A binder at this site had to cover exposed hydrophobic side chains while accommodating the acidic and basic ones around them. The target was a helix-turn-helix domain from Eubacteriales, and the site ran along a helix, through a short loop with accessible backbone groups, and into the next helix.

Target sequence: MPNLKLKAERELKAVNQSEVAKYLGISPNTYWSKENGKTEFTISEAKKLAEYFGVSVMELFFNNLDNNKLTM

Starting antibody Fv: VH: QVQLVQSGAEVKKPGASVKVSCKASGYTFTDHIMNWVRQAPRQGLEWMGWIHVEAGITRYAQKFKDRVTMTRDTSTSTVYMELSSLRSEDTAVYYCARAEKIMDGVYRLDYWGQGTLVTVSS VL: DIVMTQTPLSLSVTPGQPASISCRSSESLDDADGIPRLYWYLHKPGQPPQLLIYLASNRYSGVPDRFSGSGSGTDFTLKISRVEAEDVGVYYCMQNLKSTYTFGGGTKVEIK

Here is the predicted structure of the unmutated complex.
């Protein structure tokens, strides 16, 4: 399941996946997989994304729009 | 083809609210971001914010963040912009404008509504 | 916010003559991939704004080739090689690099 909240936040920031991947220190393909729910973000990655988008981890990953899970 | 049809002109008193609608047709409504831009008399264009139509989340210009609310109704393909606590300087033509994705993270405002005149006067 | 400054504020142009409009930004508009996030719009009286140029130099569909855009970083130029009567209106530059859209103050183009 794609992470709709994360995708929407990225699109409203007008940045591409490659730029966010660089911020996380992962490849664009790895980022694509995680944003589209094929693999899960780590807790460290989730914290970085929350900081990057200016929202809480709870809001970004544990909201009514998405049911995405994180891995340790 | 793509059309954005806005609600009609409104006259409001200071302190009131106004809600302008923008009905979209001719494309997949949820695939695009919608923007609101206004122009006061003898002034330039001013961006107010945008709404991610699919997710229903918003980003507003700092100037308007405490007074503007943007919503959408996917069943009627309509976006709304509500501006509260109106002042005389809010007299303007308000436009909705569709953001088309050119490539990942890159957008252009390609189609605009016809505009809605909101007049705020005593 | 990124401040967009246009010059001149107005132009009065003899039909068939060139026109040039400058737009400067308070910060570089080049994104992380080096793509300039700069756009040009024409706002004719009685019509909504219309897109002319996107990403500094690309003409939008249906825009005549007498319109051209150039520039990168903080300095951008819109040129009209031969101004026609239908080109009258207010020209705006616009950016969306920092997750918001910011317009320049506009340049009014008139025929004399």
């Amino acid at each position: 399941m794609p992470n709709l909240k994360l995708k929407a936040e990225r699109e409203l920031k007008a940045v591409n996946q490659s730029e966010v991947a660089k911020y996380l220190g992962i490849s664009p393909n790895t980022y694509w997989s995680k944003e589209n729910g094929k693999t899960e973000f780590t807790i460290s990655e989730a914290k970085k994304l929350a900081e990057y988008f200016g929202v809480s981890v709870m809001e970004l990953f544990f909201n009514n729009l998405d049911n995405n899970k994180l891995t340790m | 083809q793509v059309q954005l049809v806005q609600s009609g002109a409104e006259v409001k008193k200071p302190g009131a609210s106004v809600k302008v609608s923008c009905k979209a047709s001719g494309y997949t409504f949820t695939d695009h971001i919608m923007n609101w831009v206004r122009q006061a008399p003898r002034q330039g264009l001013e961006w107010m914010g945008w709404i991610h139509v699919e997710a229903g989340i918003t980003r507003y210009a700092q100037k308007f963040k405490d007074r503007v609310t943007m919503t959408r109704d996917t069943s009627t393909s309509t976006v709304y912009m509500e501006l509260s606590s109106l002042r005389s300087e809010d007299t303007a033509v308000y436009y909705c404008a569709r953001a088309e994705k050119i490539m990942d993270g890159v957008y252009r405002l390609d189609y605009w509504g016809q505009g809605t005149l909101v007049t705020v006067s005593s | 916010d990124i401040v967009m400054t246009q010059t001149p504020l107005s132009l009065s142009v003899t039909p068939g003559q060139p026109a040039s409009i400058s737009c400067r930004s308070s910060e570089s508009l080049d994104d992380a991939d080096g793509i300039p996030r700069l756009y040009w719009y024409l706002h004719k009286p009685g019509q909504p704004p219309q897109l002319l140029i996107y990403l500094a130099s690309n003409r939008y569909s249906g825009v005549p080739d007498r319109f051209s855009g150039s520039g990168s970083g903080t300095d951008f130029t819109l040129k009209i090689s031969r101004v026609e009567a239908e080109d009258v209106g207010v020209y705006y530059c616009m950016q969306n690099l920092k997750s918001t859209y910011t317009f320049g103050g506009g340049t009014k183009v008139e025929i004399k």

Nothing here was measured: all structures and outcomes were computed predictions. Binder residues are marked HC (heavy chain) or LC (light chain) and numbered sequentially along each chain; unmarked residues belong to the target.

At the start, CDR-H1 and CDR-H2 lay against the helix around target L12, CDR-H3 reached from R10 to Q17, and the light chain met the loop and its flanks. Each mutant was made from, and compared with, the best design up to that point, called the working design.

## Mutant 1: HC G105→A

HC G105, in CDR-H3, only grazed the target loop at A14, V15 and N16. With alanine there, the mutant ranked about the same and was not kept. The added methyl packed against all three residues, but HC I33 lost E11 and HC K101 came near the like charge of K7, so gains and losses may have cancelled.

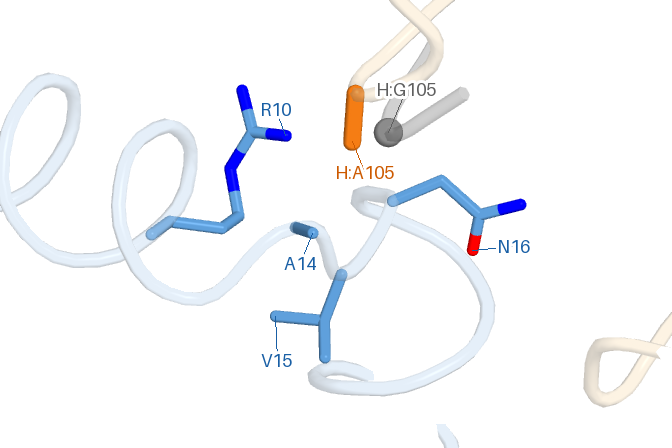
HC G105→A beside target R10, A14, V15 and N16, with the old side chain gray, the new one orange and target residues blue. Only one of the repeated predictions is pictured each time, with dashes for its possible hydrogen bonds; the text goes by what most predictions agree on, which may be fewer bonds.

## Mutant 2: HC D104→L

HC D104, in CDR-H3, formed a salt bridge with target R10, rested on N16 and hydrogen-bonded to the Q17 backbone. The leucine mutant ranked better and became the working design. The pose shifted, placing the leucine against E11, A14, V15 and N16, while HC G105 and LC S99 gained hydrogen bonds to the backbone of E11 and L12, respectively. This arrangement apparently outweighed the loss of the aspartate's polar contacts, the HC I33 packing and the bond from HC H52 to E11.

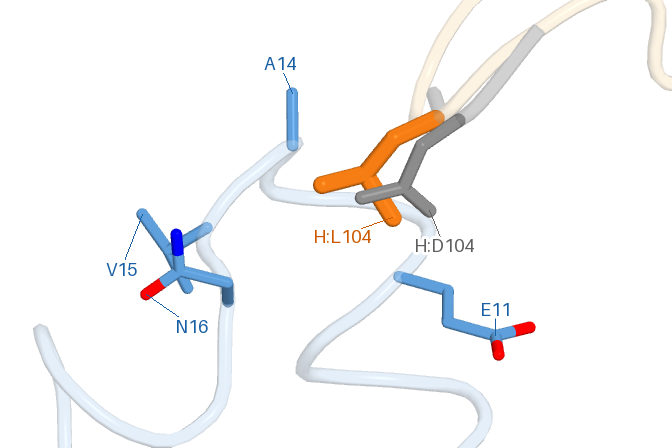
HC D104→L with target E11, A14, V15 and N16, the old binder laid onto the new pose.

## Mutant 3: HC I57→L and HC G105→A

HC I57, in CDR-H2, lay against target K5 and E9, and HC G105 shared a backbone hydrogen bond with E11. Together the edits ranked worse and were dropped. HC L57 touched E9 and E59, while HC A105 traded the hydrogen bond for packing on L12 and A14. LC S99 also lost its bond to L12. The shifted pose may have relied on those backbone bonds, though neither edit was tested alone in it.

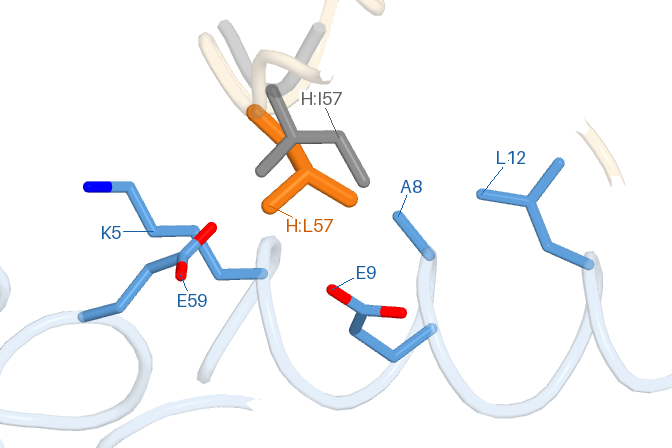
HC I57→L among target K5, A8, E9, L12 and E59.

## Mutant 4: HC T58→A and HC L104→D

HC T58, in CDR-H2, had no lasting contact with the target, while HC L104 covered E11 and the loop. This pair ranked better, and both edits were carried forward. The pose shifted again: the aspartate regained R10, N16 and Q17, though close to the like charge of E11, and HC I33 and HC H52 recovered their contacts.

The new working design differed from the start only by HC T58→A, so its advantage over the start belonged to that edit. Direct contacts did not explain it; an effect on the shape of CDR-H2 was one possibility.

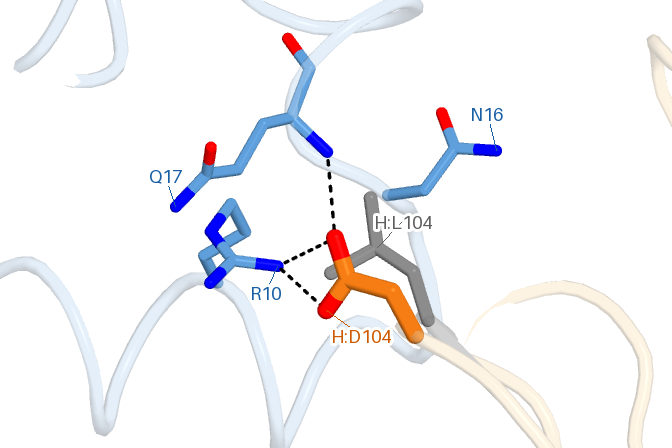
HC L104→D with target R10, N16 and Q17, the old binder laid onto the new pose.

## Mutant 5: HC I33→N

HC I33, in CDR-H1, packed against target E11 and L12. Asparagine ranked worse, so isoleucine stayed. The new side chain merely brushed E11, although HC H52 and HC I57 picked up packing nearby. A polar amide was probably a poor cover for leucine and the hydrocarbon stem of glutamate.

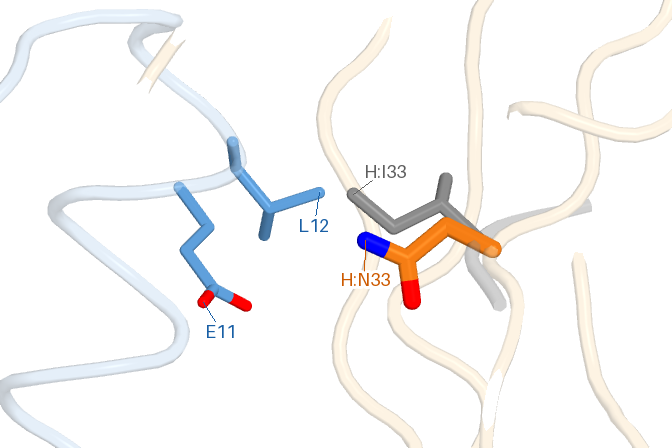
HC I33→N next to target E11 and L12.

## Mutant 6: LC R37→I

From CDR-L1, LC R37 hydrogen-bonded to the backbone of target A14. Replacing it with isoleucine made the design rank worse, and the edit was discarded. Isoleucine made no stable target contact, and the bonds from LC D33 to N16 and HC Y107 to the E11 backbone also went. It likely lacked both the reach and the donor groups to engage the loop.

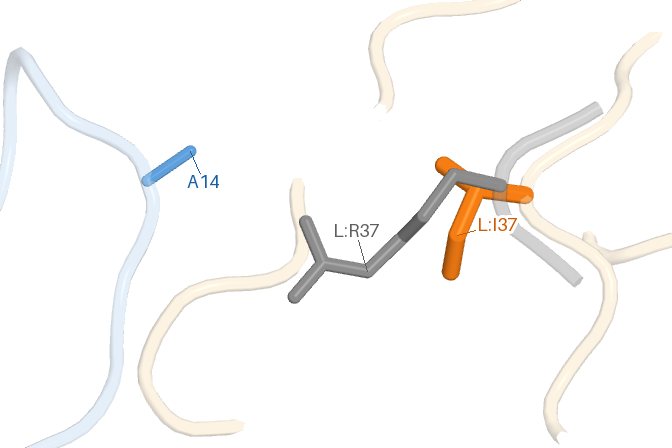
LC R37→I near target A14.

## Mutant 7: LC R37→F

The same arginine, with its bond to the A14 backbone, was changed to phenylalanine. The mutant ranked far worse and was set aside. No reliable pose emerged, so its contacts could not be read. A rigid ring cannot replace that hydrogen bond and may also have crowded its neighbours.

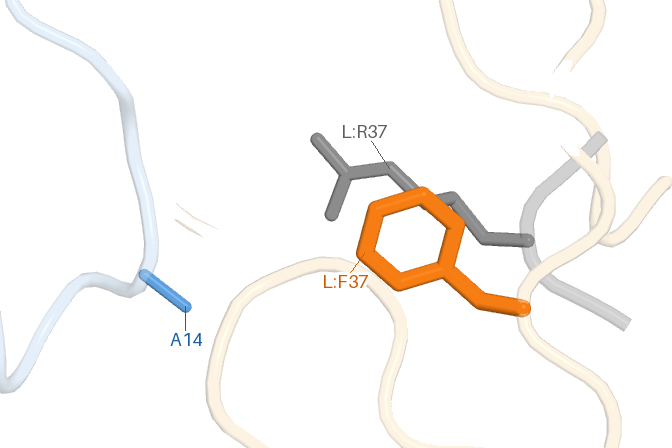
LC R37→F with target A14.

## Mutant 8: HC I33→V and HC A55→S

HC I33 covered target E11 and L12, and HC A55, in CDR-H2, touched L4. Although both edits were small, the pair ranked far worse and was not kept. The binder could not be placed with confidence. Trimming one hydrophobic contact while making another polar may have loosened the fit along the helix, but the two effects were not separated.

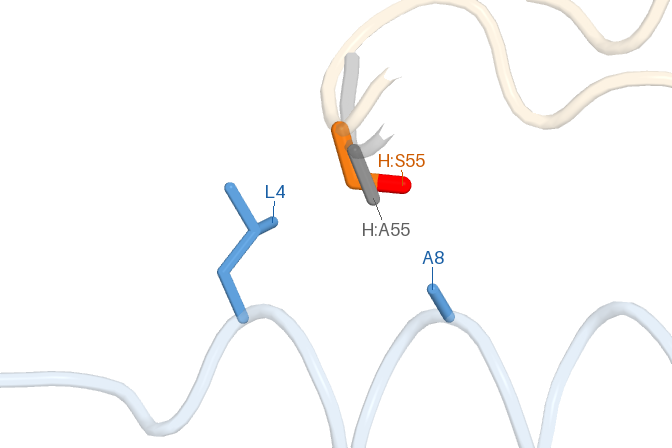
HC A55→S beside target L4 and A8.

## Mutant 9: HC A55→V and HC G105→E

HC A55 sat against target L4, while HC G105 skimmed A14, V15 and N16. Enlarging both gave a mutant that ranked far worse, leaving the working design unchanged. Its pose was too uncertain to interpret. Glutamate could have crowded the loop or repelled nearby E11, though this pair alone could not show which edit was responsible.

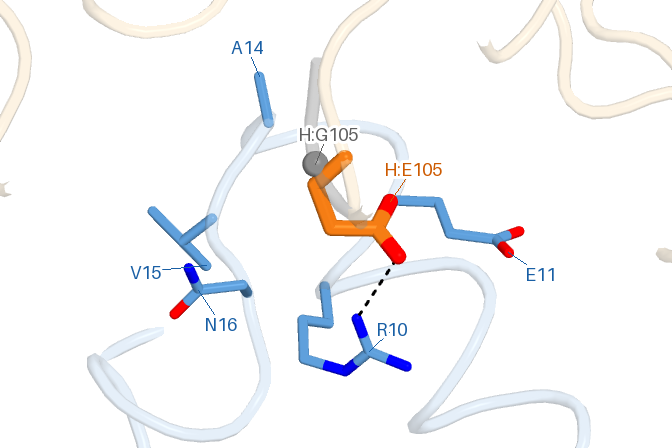
HC G105→E with target R10, E11, A14, V15 and N16.

## Mutant 10: HC G105→V

Here the glycine's light touch on the target loop was exchanged for a branched side chain. Valine ranked worse, and glycine remained. It packed against E11, A14, V15 and N16, but HC I33 lost E11 and L12, and HC Y107 lost its backbone bond to E11. A space that tolerated alanine in mutant 1 seemed to take valine only at the expense of neighbouring contacts.

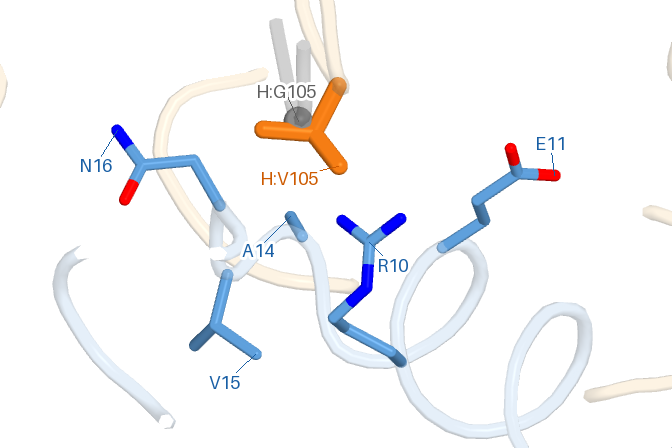
HC G105→V among target R10, E11, A14, V15 and N16.

## Mutant 11: HC A55→S and LC D33→T

HC A55 contacted target L4, and LC D33, in CDR-L1, hydrogen-bonded to N16. The combination ranked far worse and was rejected. Serine still reached L4, but threonine hardly met N16, HC Y107 lost its backbone bond, and HC R59 approached the like charge of K5. Losing the N16 bond was a plausible cause, yet HC A55→S also appeared in mutant 8 and could not be cleared.

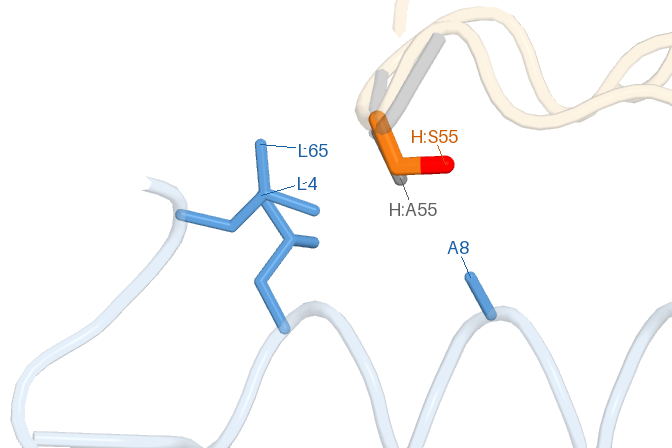
HC A55→S with target L4, A8 and L65.

## Mutant 12: LC R37→A

This edit cut the arginine that bonded to the A14 backbone down to a methyl group. The result ranked far worse, so arginine was retained. Alanine had no consistent contact with the target, and HC Y107 again lost its bond to E11. Since small, branched and aromatic replacements all fell behind, the likely common cause was the loss of a long, charged hydrogen-bond donor.

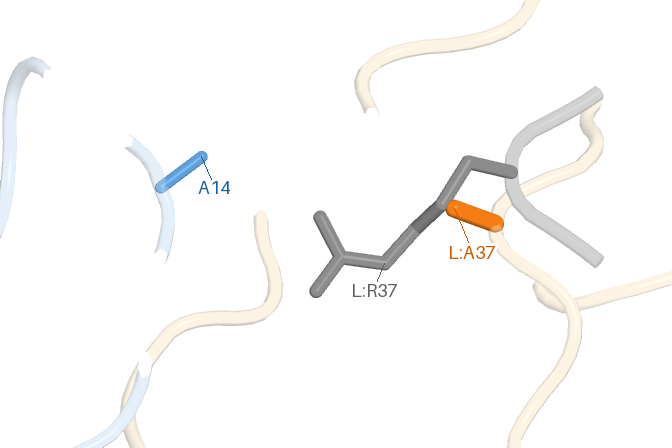
LC R37→A near target A14.

## Mutant 13: HC Y107→M

HC Y107, in CDR-H3, lay against target E11 and A14 and hydrogen-bonded to the E11 backbone. With methionine the design ranked worse, and the edit was dropped. Only the packing on E11 survived. A flexible chain without a hydroxyl probably covered the end of the helix less well than the broad tyrosine ring.

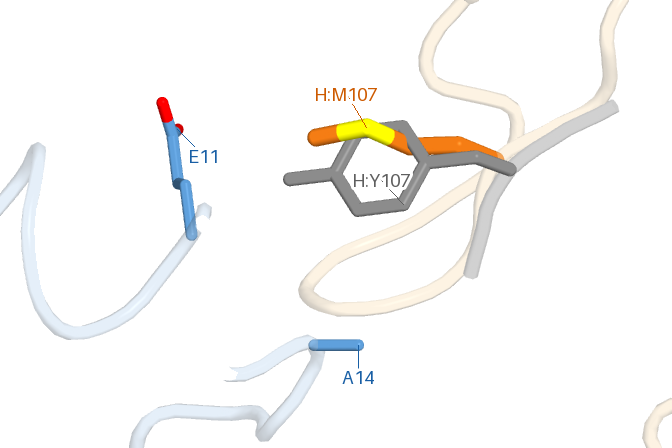
HC Y107→M beside target E11 and A14.

## Mutant 14: HC D104→S and LC K98→E

HC D104 engaged target R10, N16 and Q17, while LC K98, in CDR-L3, just reached K13. This mutant ranked far worse and went no further. No dependable pose was predicted. Serine gave up the charge that paired with R10 without offering leucine's packing, and the light-chain charge reversal may have repelled E19. Either or both could have mattered.

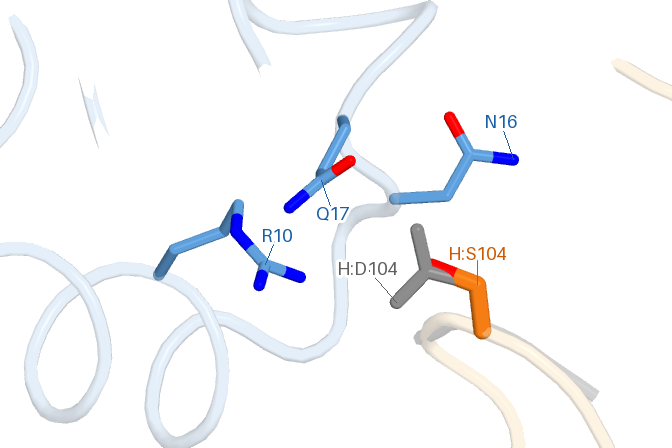
HC D104→S with target R10, N16 and Q17.

## Mutant 15: HC A55→V

The alanine facing target L4 was changed to valine on its own. It ranked about level with the working design, which stayed as it was. Valine touched both L4 and A8, and HC I57 gained packing, but HC E54 lost L4, suggesting an even trade. This tolerance pointed to HC G105→E, alone or in combination, as the trouble in mutant 9.

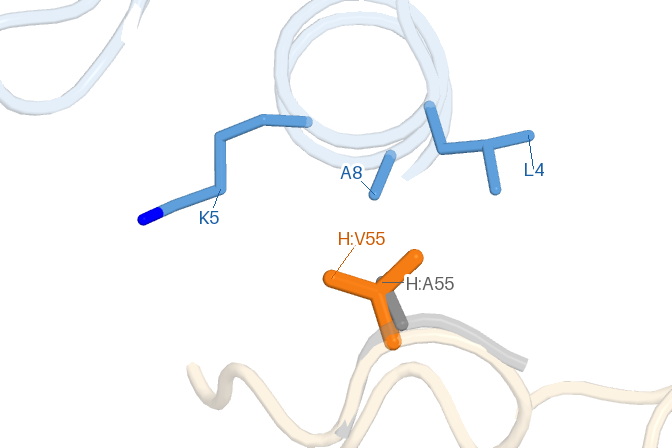
HC A55→V next to target L4, K5 and A8.

## Mutant 16: HC V53→P

HC V53 lay in CDR-H2 without any regular target contact. Proline ranked worse and was not adopted. It made no regular contact either, and the interface offered no clear explanation. Its constrained backbone may have disturbed the loop that presented HC H52 and HC A55.

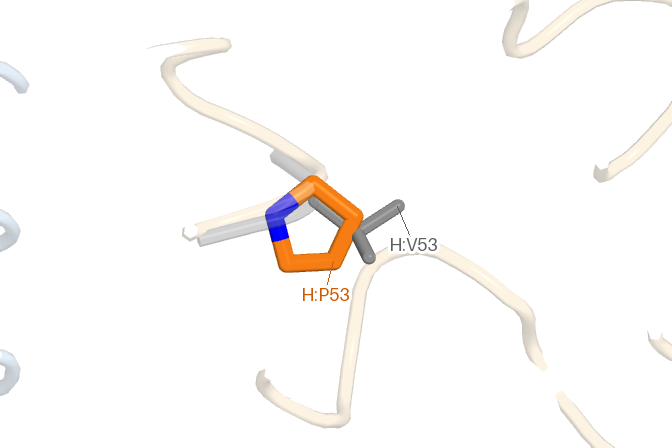
HC V53→P, with no target residue close enough to be drawn.

## Mutant 17: HC H52→L and HC D104→Y

HC H52, in CDR-H2, packed against target A8 and L12 and hydrogen-bonded to E11; HC D104 held R10, N16 and Q17. Replacing both ranked far worse, and neither edit was kept. The placement of the binder was uncertain. Removing polar contacts from two loops at once may have been too much, but the cost of each was unknown.

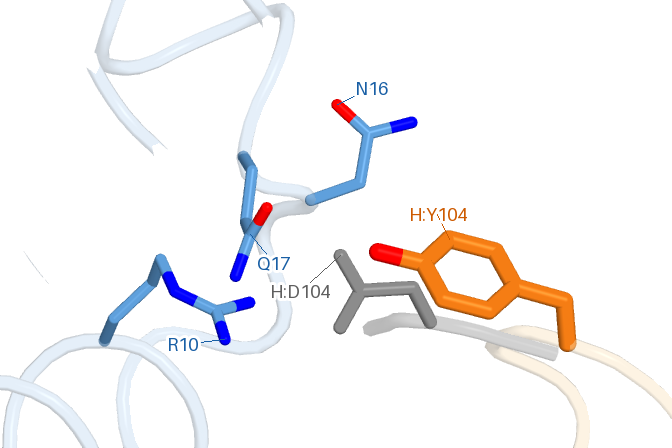
HC D104→Y with target R10, N16 and Q17, the mutant laid onto the earlier design's pose.

## Mutant 18: HC W50→M

HC W50, in CDR-H2, rested on target L12. The methionine mutant ranked better and became the working design. It kept the L12 contact, while HC I33 lost its own and HC Y107 lost its bond to the E11 backbone. The contacts therefore did not account for the gain, although a slimmer, flexible hydrophobic side chain may have fitted more easily against the leucine.

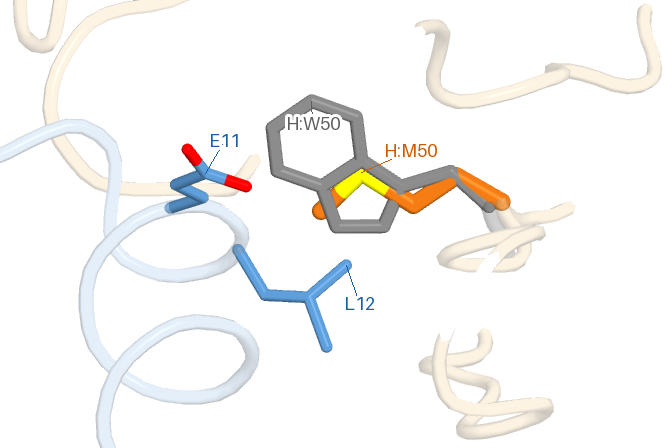
HC W50→M beside target E11 and L12.

## The final design and the target's preferences

Mutant 18 was the best overall. Carrying HC W50→M and HC T58→A, it ranked far better than the start, and its interface was predicted with confidence. That interface also included salt bridges from HC R59 to E9 and from LC K98 to E19.

Final sequence: VH: QVQLVQSGAEVKKPGASVKVSCKASGYTFTDHIMNWVRQAPRQGLEWMGMIHVEAGIARYAQKFKDRVTMTRDTSTSTVYMELSSLRSEDTAVYYCARAEKIMDGVYRLDYWGQGTLVTVSS VL: DIVMTQTPLSLSVTPGQPASISCRSSESLDDADGIPRLYWYLHKPGQPPQLLIYLASNRYSGVPDRFSGSGSGTDFTLKISRVEAEDVGVYYCMQNLKSTYTFGGGTKVEIK

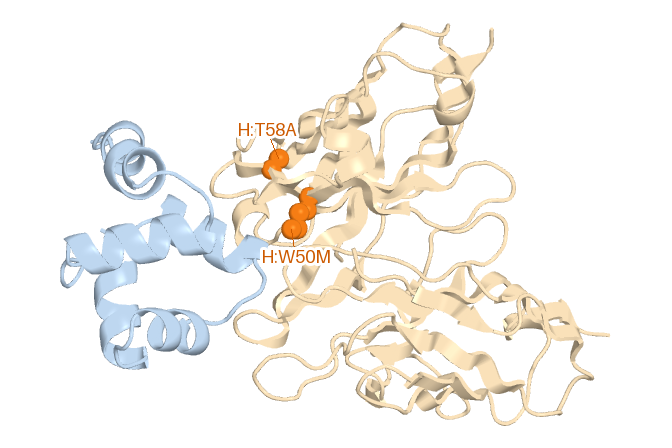
The whole final complex, with the target pale blue, the binder pale orange and the side chains that differ from the start as orange spheres.

Along the target helix, the predictions favored hydrophobic cover for L12 and the stem of E11: methionine over tryptophan at HC 50, isoleucine over asparagine at HC 33, and tyrosine over methionine at HC 107. Alanine or valine at HC 55 suited L4, and alanine was preferred to threonine at HC 58, away from direct contact.

Around that patch, the favored design matched polar groups to partners, with HC H52 and HC K101 on E11, HC D104 on R10 and Q17, and LC D33 on N16. Leucine was also viable at HC 104 in a shifted pose, but was never combined with HC A58. The clearest preference was for LC R37, a long donor reaching the A14 backbone.

The predictions argued against nonpolar replacements at LC 37, proline at HC 53 and, on the weaker evidence of paired edits, serine at HC 55. They also favored keeping HC 105 small, avoiding valine and probably glutamate where CDR-H3 passed the target loop.